Interviewer: How does a nanobody hold on to a surface where aromatic and aliphatic side chains lie among charges of both signs? That is the problem at this site on an HxlR family transcriptional regulator from Bacteroidota.

The target sequence: MEPHRSFCPVNLMVEVVGDKWSLLVLRDMIFYNRRHFNELLRLSEEKIASNILRDRLAMLEKEGMVTKAKAPEETHKQKVTYSLTEKSIDLLPIIMEIIAWSAKYEPVDRERYKTALDLRASGPEGLAAFRRKLLHEHVDVNKA

The starting nanobody: EVQLVESGGGLVQAGGSLRLSCVASGINIKNKNLAWYRQPPGNERDWVATILYDFKSYADSVKGRFTVSRDNAKNTLYLQMNSLEPEDTATYYCWDPSNGIWGQGTLVTVSS

Co-folded model of the target and the binder:
């Protein structure tokens, strides 16, 4: 296990999601329900390379941000399903603040990404409801 | 194989209503991020509405007039369109961003 560069809370977060790809992989799982390697690769808007996606998913698993399992109903032995964890789902409020920052300072296509803006505008109750759905879909079904 | 098939389009007078259906096969639509788009004649495809779990979001031009919903038992996404205007004339498509799949579209024509 690599030692941390520091124990600053900002640095600790950066060591998990501070690269160009990890947060976007989690974004695609959270908002587009992409739970398989092929979908995460093929549908990546930023065109992630396969070796990078493999490495990022492995790191996210090691960091407790995702889990993987074969679904019992799958007919293909190679098909692995990735699930978010409570740790990664708890990034949701942080992602909402990234959206707000980007909407203020960067050239966001507001029409194309209006759903994300509207979700943030829904406030704490809307986000809590979304969080509960994510926990149920990704975490609670795996505890059975 | 994932397929999305839209239906329910047609000719309607301004002020009228239509309900579009998008029947999915090859996936379970429960809790999926699904969307409606439309392409007016001679124009690009525009986003109309999204449903994500229970959360719903609408383009400003249709907010208050259109409602997106899903029926999990029928594996079907709906778009209820009320108070239709000639500017709503378009081919309407359903979109599954999880699989990158479009339907074939259904034409809605609103006459004045």
């Amino acid at each position: 296990m690599e030692p941390h560069r520091s124990f600053c809370p900002v640095n600790l977060m950066v060591e998990v999601v501070g690269d160009k790809w990890s947060l976007l992989v989690l974004r695609d799982m959270i908002f587009y329900n992409r739970r398989h390697f092929n979908e995460l690769l093929r549908l990546s808007e930023e065109k992630i390379a396969s070796n990078i996606l493999r490495d990022r998913l492995a790191m996210l698993e090691k960091e407790g941000m995702v889990t993987k399992a074969k679904a019992p109903e799958e007919t293909h032995k190679q098909k692995v399903t990735y699930s978010l964890t409570e740790k990664s789902i708890d990034l949701l409020p942080i992602i909402m603040e990234i959206i707000a920052w980007s909407a203020k300072y960067e050239p966001v296509d507001r029409e194309r990404y209006k759903t994300a803006l509207d979700l943030r505008a829904s406030g704490p109750e809307g986000l809590a409801a979304f969080r509960r759905k994510l926990l149920h879909e990704h975490v609670d079904v795996n505890k059975a | 194989e994932v397929q999305l098939v839209e239906s329910g389009g047609g000719l309607v007078q301004a002020g009228g209503s239509l309900r579009l259906s998008c029947v999915a096969s090859g996936i379970n639509i429960k809790n999926k991020n699904l969307a409606w788009y439309r392409q007016p004649p001679g124009n690009e495809r525009d986003w109309v509405a999204t449903i994500l779990y229970d959360f719903k979001s609408y383009a400003d031009s249709v907010k208050g007039r259109f409602t997106v919903s899903r029926d999990n038992a029928k594996n079907t996404l709906y778009l209820q369109m009320n108070s239709l205007e000639p500017e709503d004339t378009a081919t309407y498509y359903c979109w599954d961003p999880s699989n990158g799949i479009w339907g074939q579209g259904t034409l809605v024509t609103v006459s004045s």

Designer: It has to cover the greasy parts while finding partners for the polar ones. At the start, the binder's CDR2 lies against helical target residues, including T115, D118, L119 and F130, while CDR3 meets target Y32, R34 and R42. Numbering runs sequentially along each chain, with no antibody scheme. Every structure and binding effect here is computed, not measured. Each candidate is compared with the template, the best design so far.

Interviewer: Does L to N at position 52 improve affinity?

Designer: No, predicted affinity drops sharply. Binder L52, in CDR2, rests against target F130, and with asparagine no reliable binding pose emerges. A polar amide is probably a poor partner for that aromatic ring.

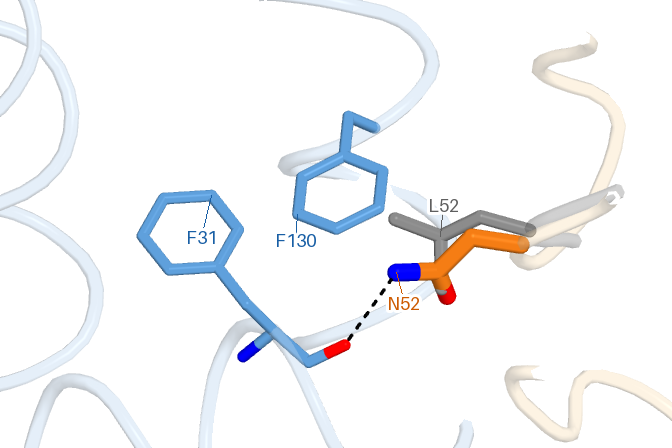
L to N at position 52 near target F31 and F130, with the old side chain gray, the new one orange and target residues blue. The close-ups each come from a single predicted structure, whose polar contacts are dashed; the text counts only contacts that most of the models share.

Interviewer: How does S to W at position 98 alter recognition?

Designer: Predicted recognition worsens greatly. This CDR3 serine hydrogen bonds to the backbone of target Y32. The tryptophan candidate cannot be placed with confidence, which suggests too little room for a large ring.

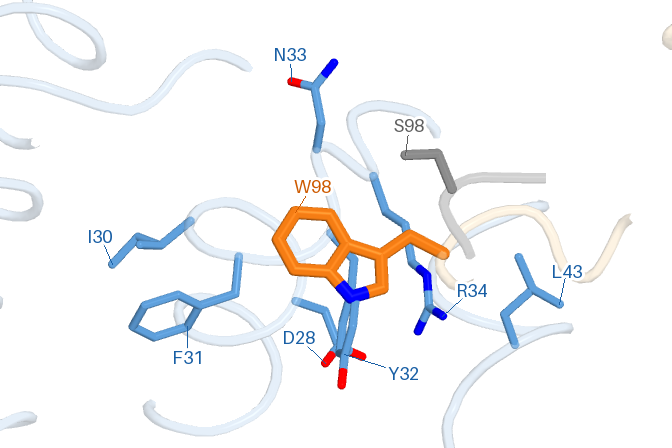
S to W at position 98, overlaid on the earlier pose near target Y32, N33 and R34.

Interviewer: What's N to R at position 99 likely to do to binding?

Designer: Likely enhance it, so this becomes the template. Both residues make a backbone hydrogen bond from CDR3 to target R42. Arginine adds only a like charge near target K79, so the contacts don't explain the gain.

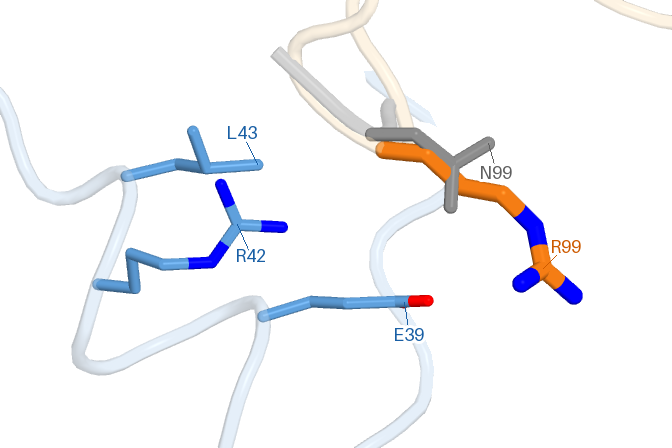
N to R at position 99, with target E39, R42 and L43.

Interviewer: Would Y to F at position 53 hurt how the binder sticks?

Designer: No, likely no real effect, and the template stays. Either ring, projecting from CDR2, lies against target F130, K133 and L134. The hydroxyl seems dispensable.

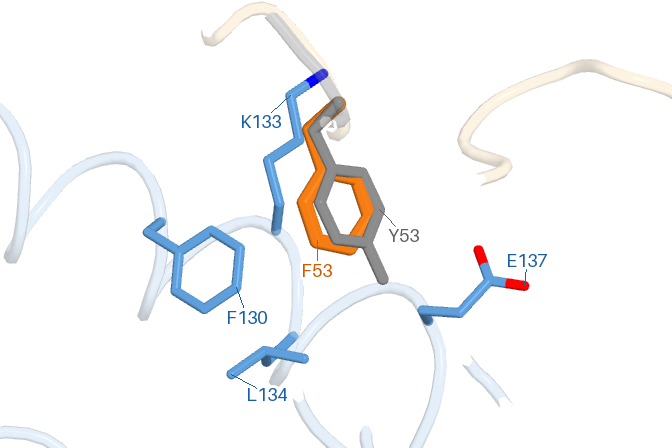
Y to F at position 53, with target F130, K133, L134 and E137.

Interviewer: Classify G to R at position 100: enhancing, neutral or detrimental?

Designer: Detrimental, by prediction. The CDR3 glycine only grazes target L43. Arginine packs against it, hydrogen bonds to its backbone and forms a salt bridge with target E45. But it also approaches the positive target R34, and binder R99 loses its bond to target R42. In this template, the costs apparently outweigh the gains.

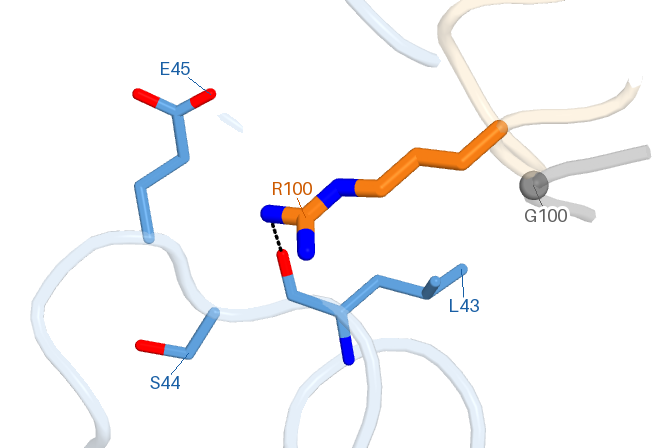
G to R at position 100, with target L43, S44 and E45.

Interviewer: Is affinity improved by F to G at position 55?

Designer: No, it is predicted to fall steeply. Binder F55, in CDR2, covers target D118 and L119. Glycine leaves no side chain to do that and may loosen the loop, and the complex has no dependable pose.

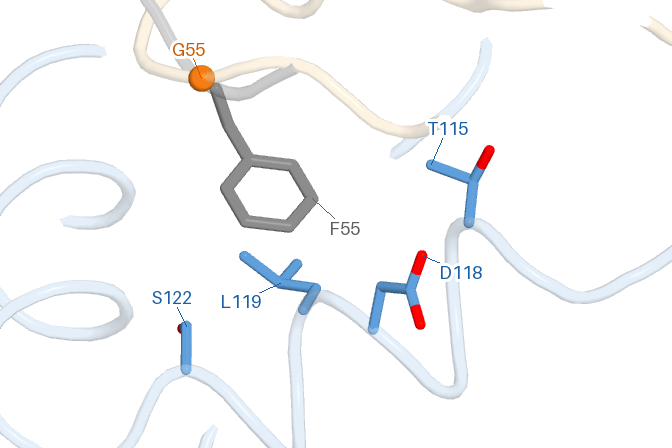
F to G at position 55, overlaid on the earlier pose near target T115, D118, L119 and S122.

Interviewer: What happens to recognition with P to E at position 97?

Designer: It improves in the prediction, and this is the new template. Glutamate keeps the CDR3 proline's packing on target Y32 and its backbone hydrogen bond to target R34, and adds a salt bridge with that arginine. Binder N31 and K32 also gain contacts with target N33. Together these plausibly outweigh the nearby negative charge of target E45 and a lost hydrogen bond between binder T50 and target T115.

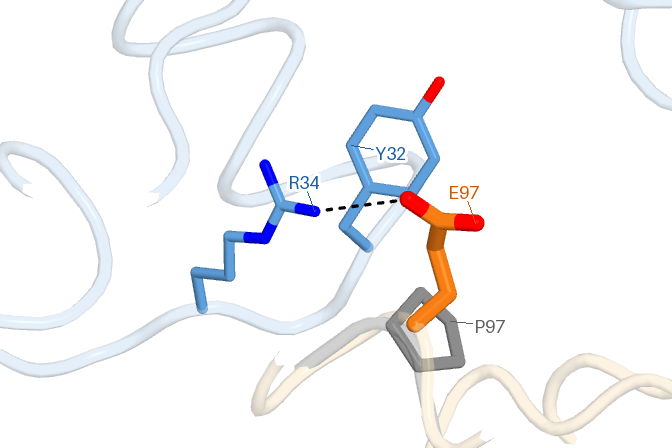
P to E at position 97, with target Y32 and R34.

Interviewer: What are N to T at position 28, Y to F at position 53 and G to R at position 100 likely to do together?

Designer: Likely diminish binding. Position 28, in CDR1, has no lasting target contact either way. Binder F53 keeps most of the tyrosine's packing but loses target E137. Binder R100 reaches target L43 and E45 while nearing target R34 and R112, and binder E97 loses its salt bridge. This candidate alone can't apportion the blame.

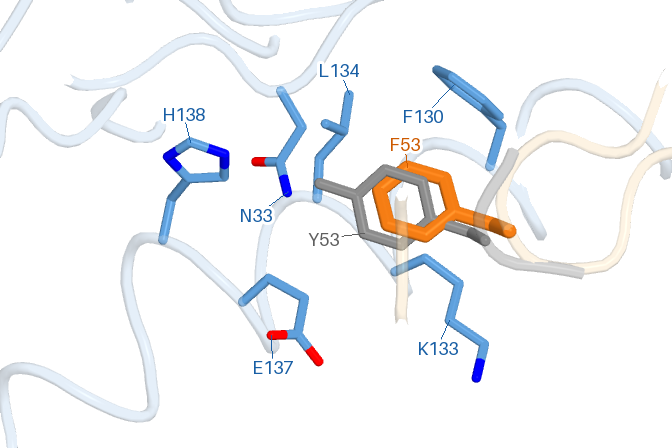
Y to F at position 53, with target F130, K133, L134 and E137 among the residues drawn.

Interviewer: Would G to R at position 100 alone hurt this template?

Designer: Yes, it's predicted to hurt. Arginine again gains target L43 and E45 and sits near target R34. The bridge from binder E97 to R34 goes, as do some CDR1 contacts with target N33. In this setting, the new contacts seem to come at the expense of existing ones.

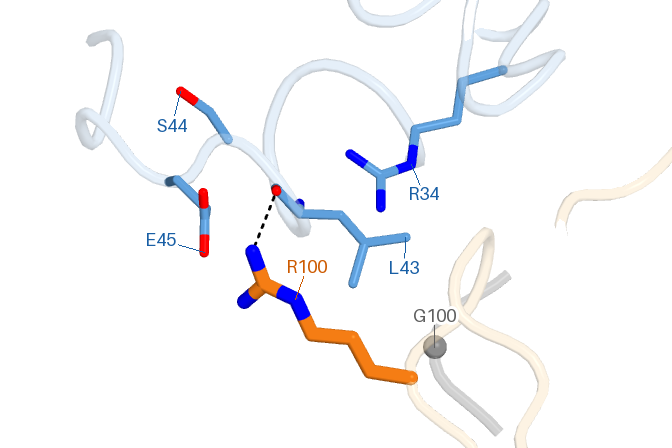
G to R at position 100, with target R34, L43, S44 and E45.

Interviewer: Is S to A at position 57 enhancing, neutral or detrimental?

Designer: Detrimental, as modelled. This CDR2 serine touches target T115 and D118 and hydrogen bonds to the aspartate. Alanine keeps only T115, so the hydroxyl probably earns its place by pairing with the carboxylate.

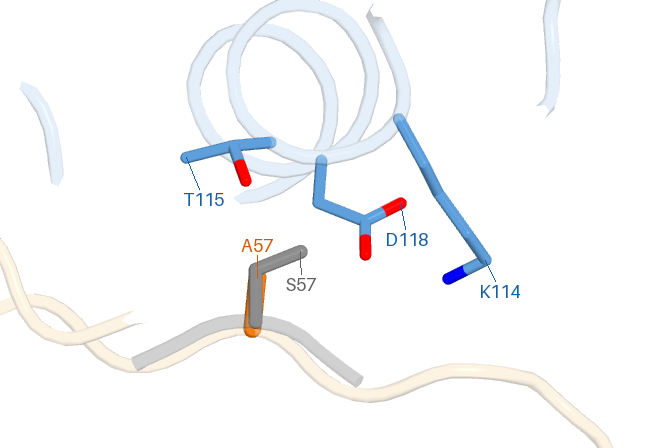
S to A at position 57, with target K114, T115 and D118.

Interviewer: Does Y to I at position 53 raise affinity?

Designer: No, predicted affinity drops a long way. Isoleucine still meets target F130 and K133 but loses L134 and E137, and binder K32 loses its hydrogen bond to target N33. Since phenylalanine is tolerated, I infer that the reach and flat face of a ring matter, beyond greasiness alone.

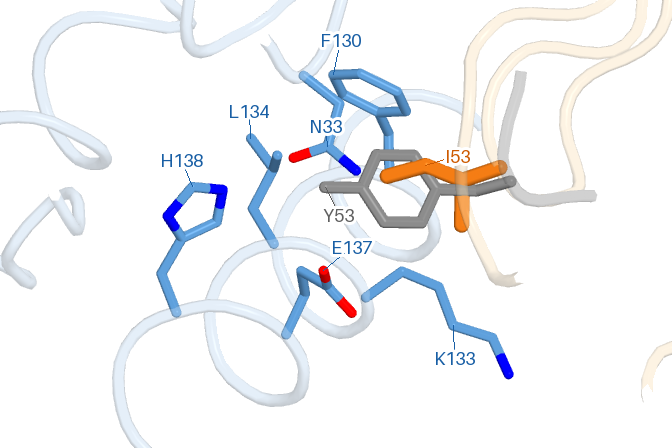
Y to I at position 53, with target F130, K133, L134 and E137 among the residues drawn.

Interviewer: How do K to Y at position 32, Y to F at position 53 and F to L at position 55 alter recognition?

Designer: Computed recognition worsens. In CDR1, the new tyrosine touches target N33 but lacks the lysine's hydrogen bond to its backbone. Binder F53 loses target E137, while binder L55 keeps target T115, D118 and L119. Nearby, binder Y58 loses its backbone bond to target K114. No single substitution can be held responsible.

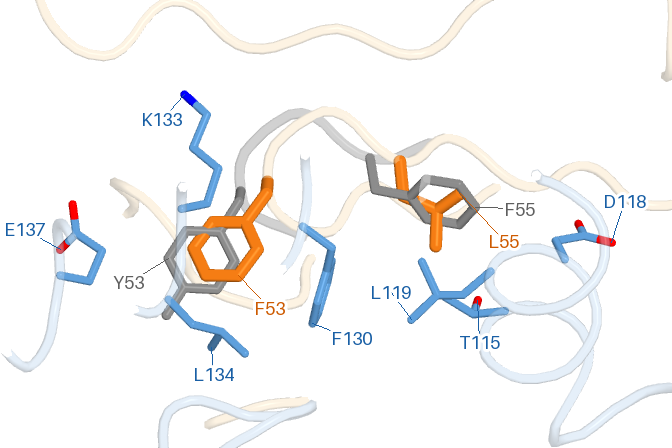
Y to F at position 53 and F to L at position 55, with target residues including D118, L119, F130 and L134.

Interviewer: What's the likely effect of K to H at position 32, Y to F at position 53 and G to R at position 100?

Designer: They likely enhance binding, and all three enter the template. Binder H32 packs against target N33 without the lysine's hydrogen bond, F53 holds target F130, K133 and L134, and R100 engages target L43 and E45. Binder R99 gives up target R42 and gains a bond to the backbone of target Y32. Binder E97 loses its salt bridge here too, so that loss can't by itself explain the earlier setbacks with R100. Removing the lysine's charge may help accommodate another arginine, but histidine is never tested alone, so the credit belongs to the combination.

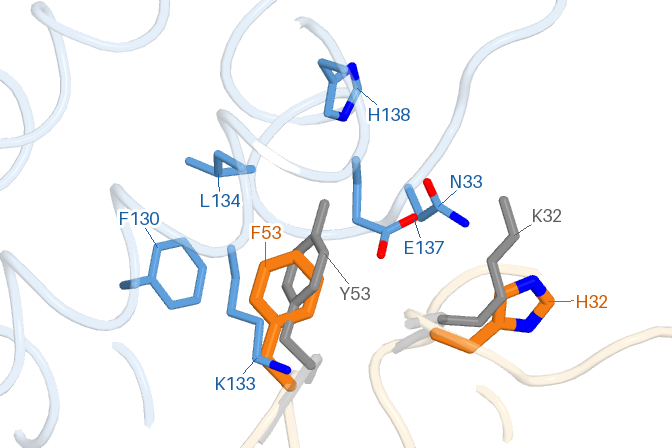
Y to F at position 53 and K to H at position 32, with target residues including N33, F130, K133 and L134.

Interviewer: Would S to Y at position 98 hurt binding?

Designer: Yes, it's predicted to hurt badly. Tyrosine packs against target N33, R34 and E39 and hydrogen bonds to E39. However, it gives up the serine's bonds to target Y32 and R34, and binder R99 loses its bonds to the backbone of target Y32 and N33. As with tryptophan, bulk seems to disrupt a close fit.

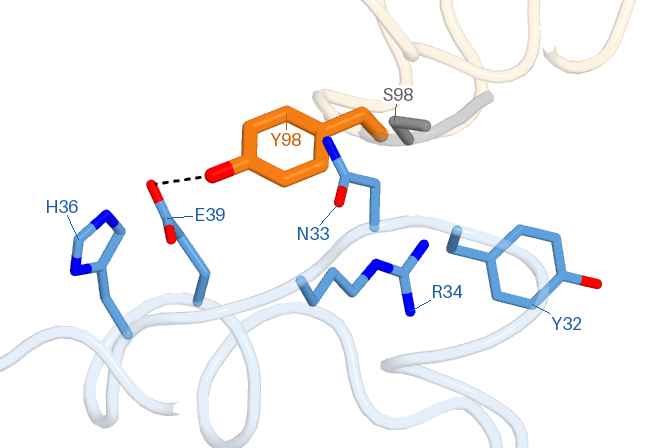
S to Y at position 98, with target Y32, N33, R34, H36 and E39.

Interviewer: How would you classify F to L at position 55, S to T at position 98 and R to L at position 100 together?

Designer: Strongly detrimental, in the prediction. Binder L55 keeps the phenylalanine's partners. Binder T98 keeps the bond to target Y32 but loses the one to target R34, and L100 touches target L43 without arginine's hydrogen bond or salt bridge. Binder R99 again loses its bonds to the target backbone. The thinner polar network may be the cause, though no substitution is isolated.

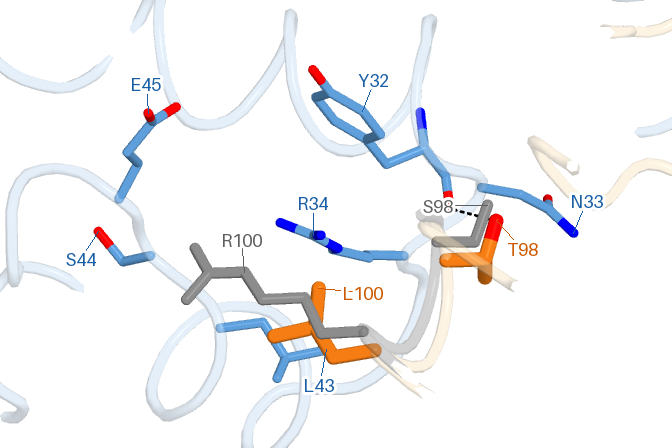
S to T at position 98 and R to L at position 100, with target Y32, N33, R34, L43, S44 and E45.

Interviewer: Which design comes out best overall?

Designer: The one carrying K to H at position 32, Y to F at 53, P to E at 97, N to R at 99 and G to R at 100. It is predicted to bind far better than the starting nanobody, with a confidently modelled interface.

Its sequence: EVQLVESGGGLVQAGGSLRLSCVASGINIKNHNLAWYRQPPGNERDWVATILFDFKSYADSVKGRFTVSRDNAKNTLYLQMNSLEPEDTATYYCWDESRRIWGQGTLVTVSS

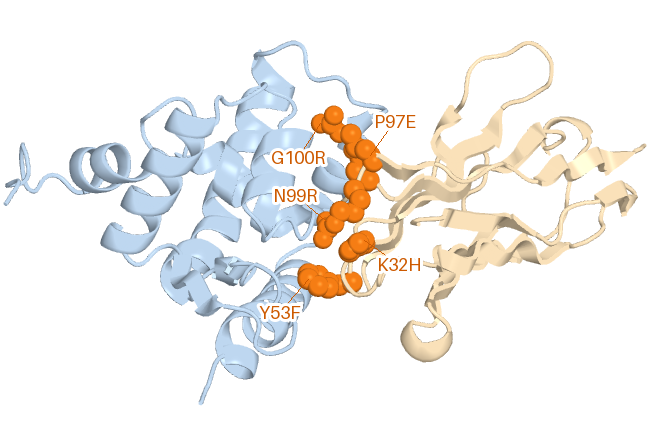
The whole final complex, with the target pale blue, the binder pale orange and side chains that differ from the start as orange spheres.

Interviewer: So what does this target want from a binder?

Designer: In CDR2, the predictions favor hydrophobic cover: leucine at 52 against target F130, an aromatic ring at 53 reaching target L134, and phenylalanine at 55 over target L119. Beside these, serine at 57 pairs with target D118. Binder D54 bridges to target K133 and binder W47 rests on target K114, though neither is varied.

In CDR3, they favor a small serine at 98 against the backbone of target Y32, glutamate at 97 near target R34, and arginine at 99, which ends up paired with target E39. Arginine at 100, facing target E45, is favored only in company with H32 and F53 on the binder.

They argue against asparagine at 52, isoleucine at 53, glycine at 55, losing the hydroxyl at 57 and large rings at 98. They also warn against judging a new salt bridge without checking what its neighbors lose.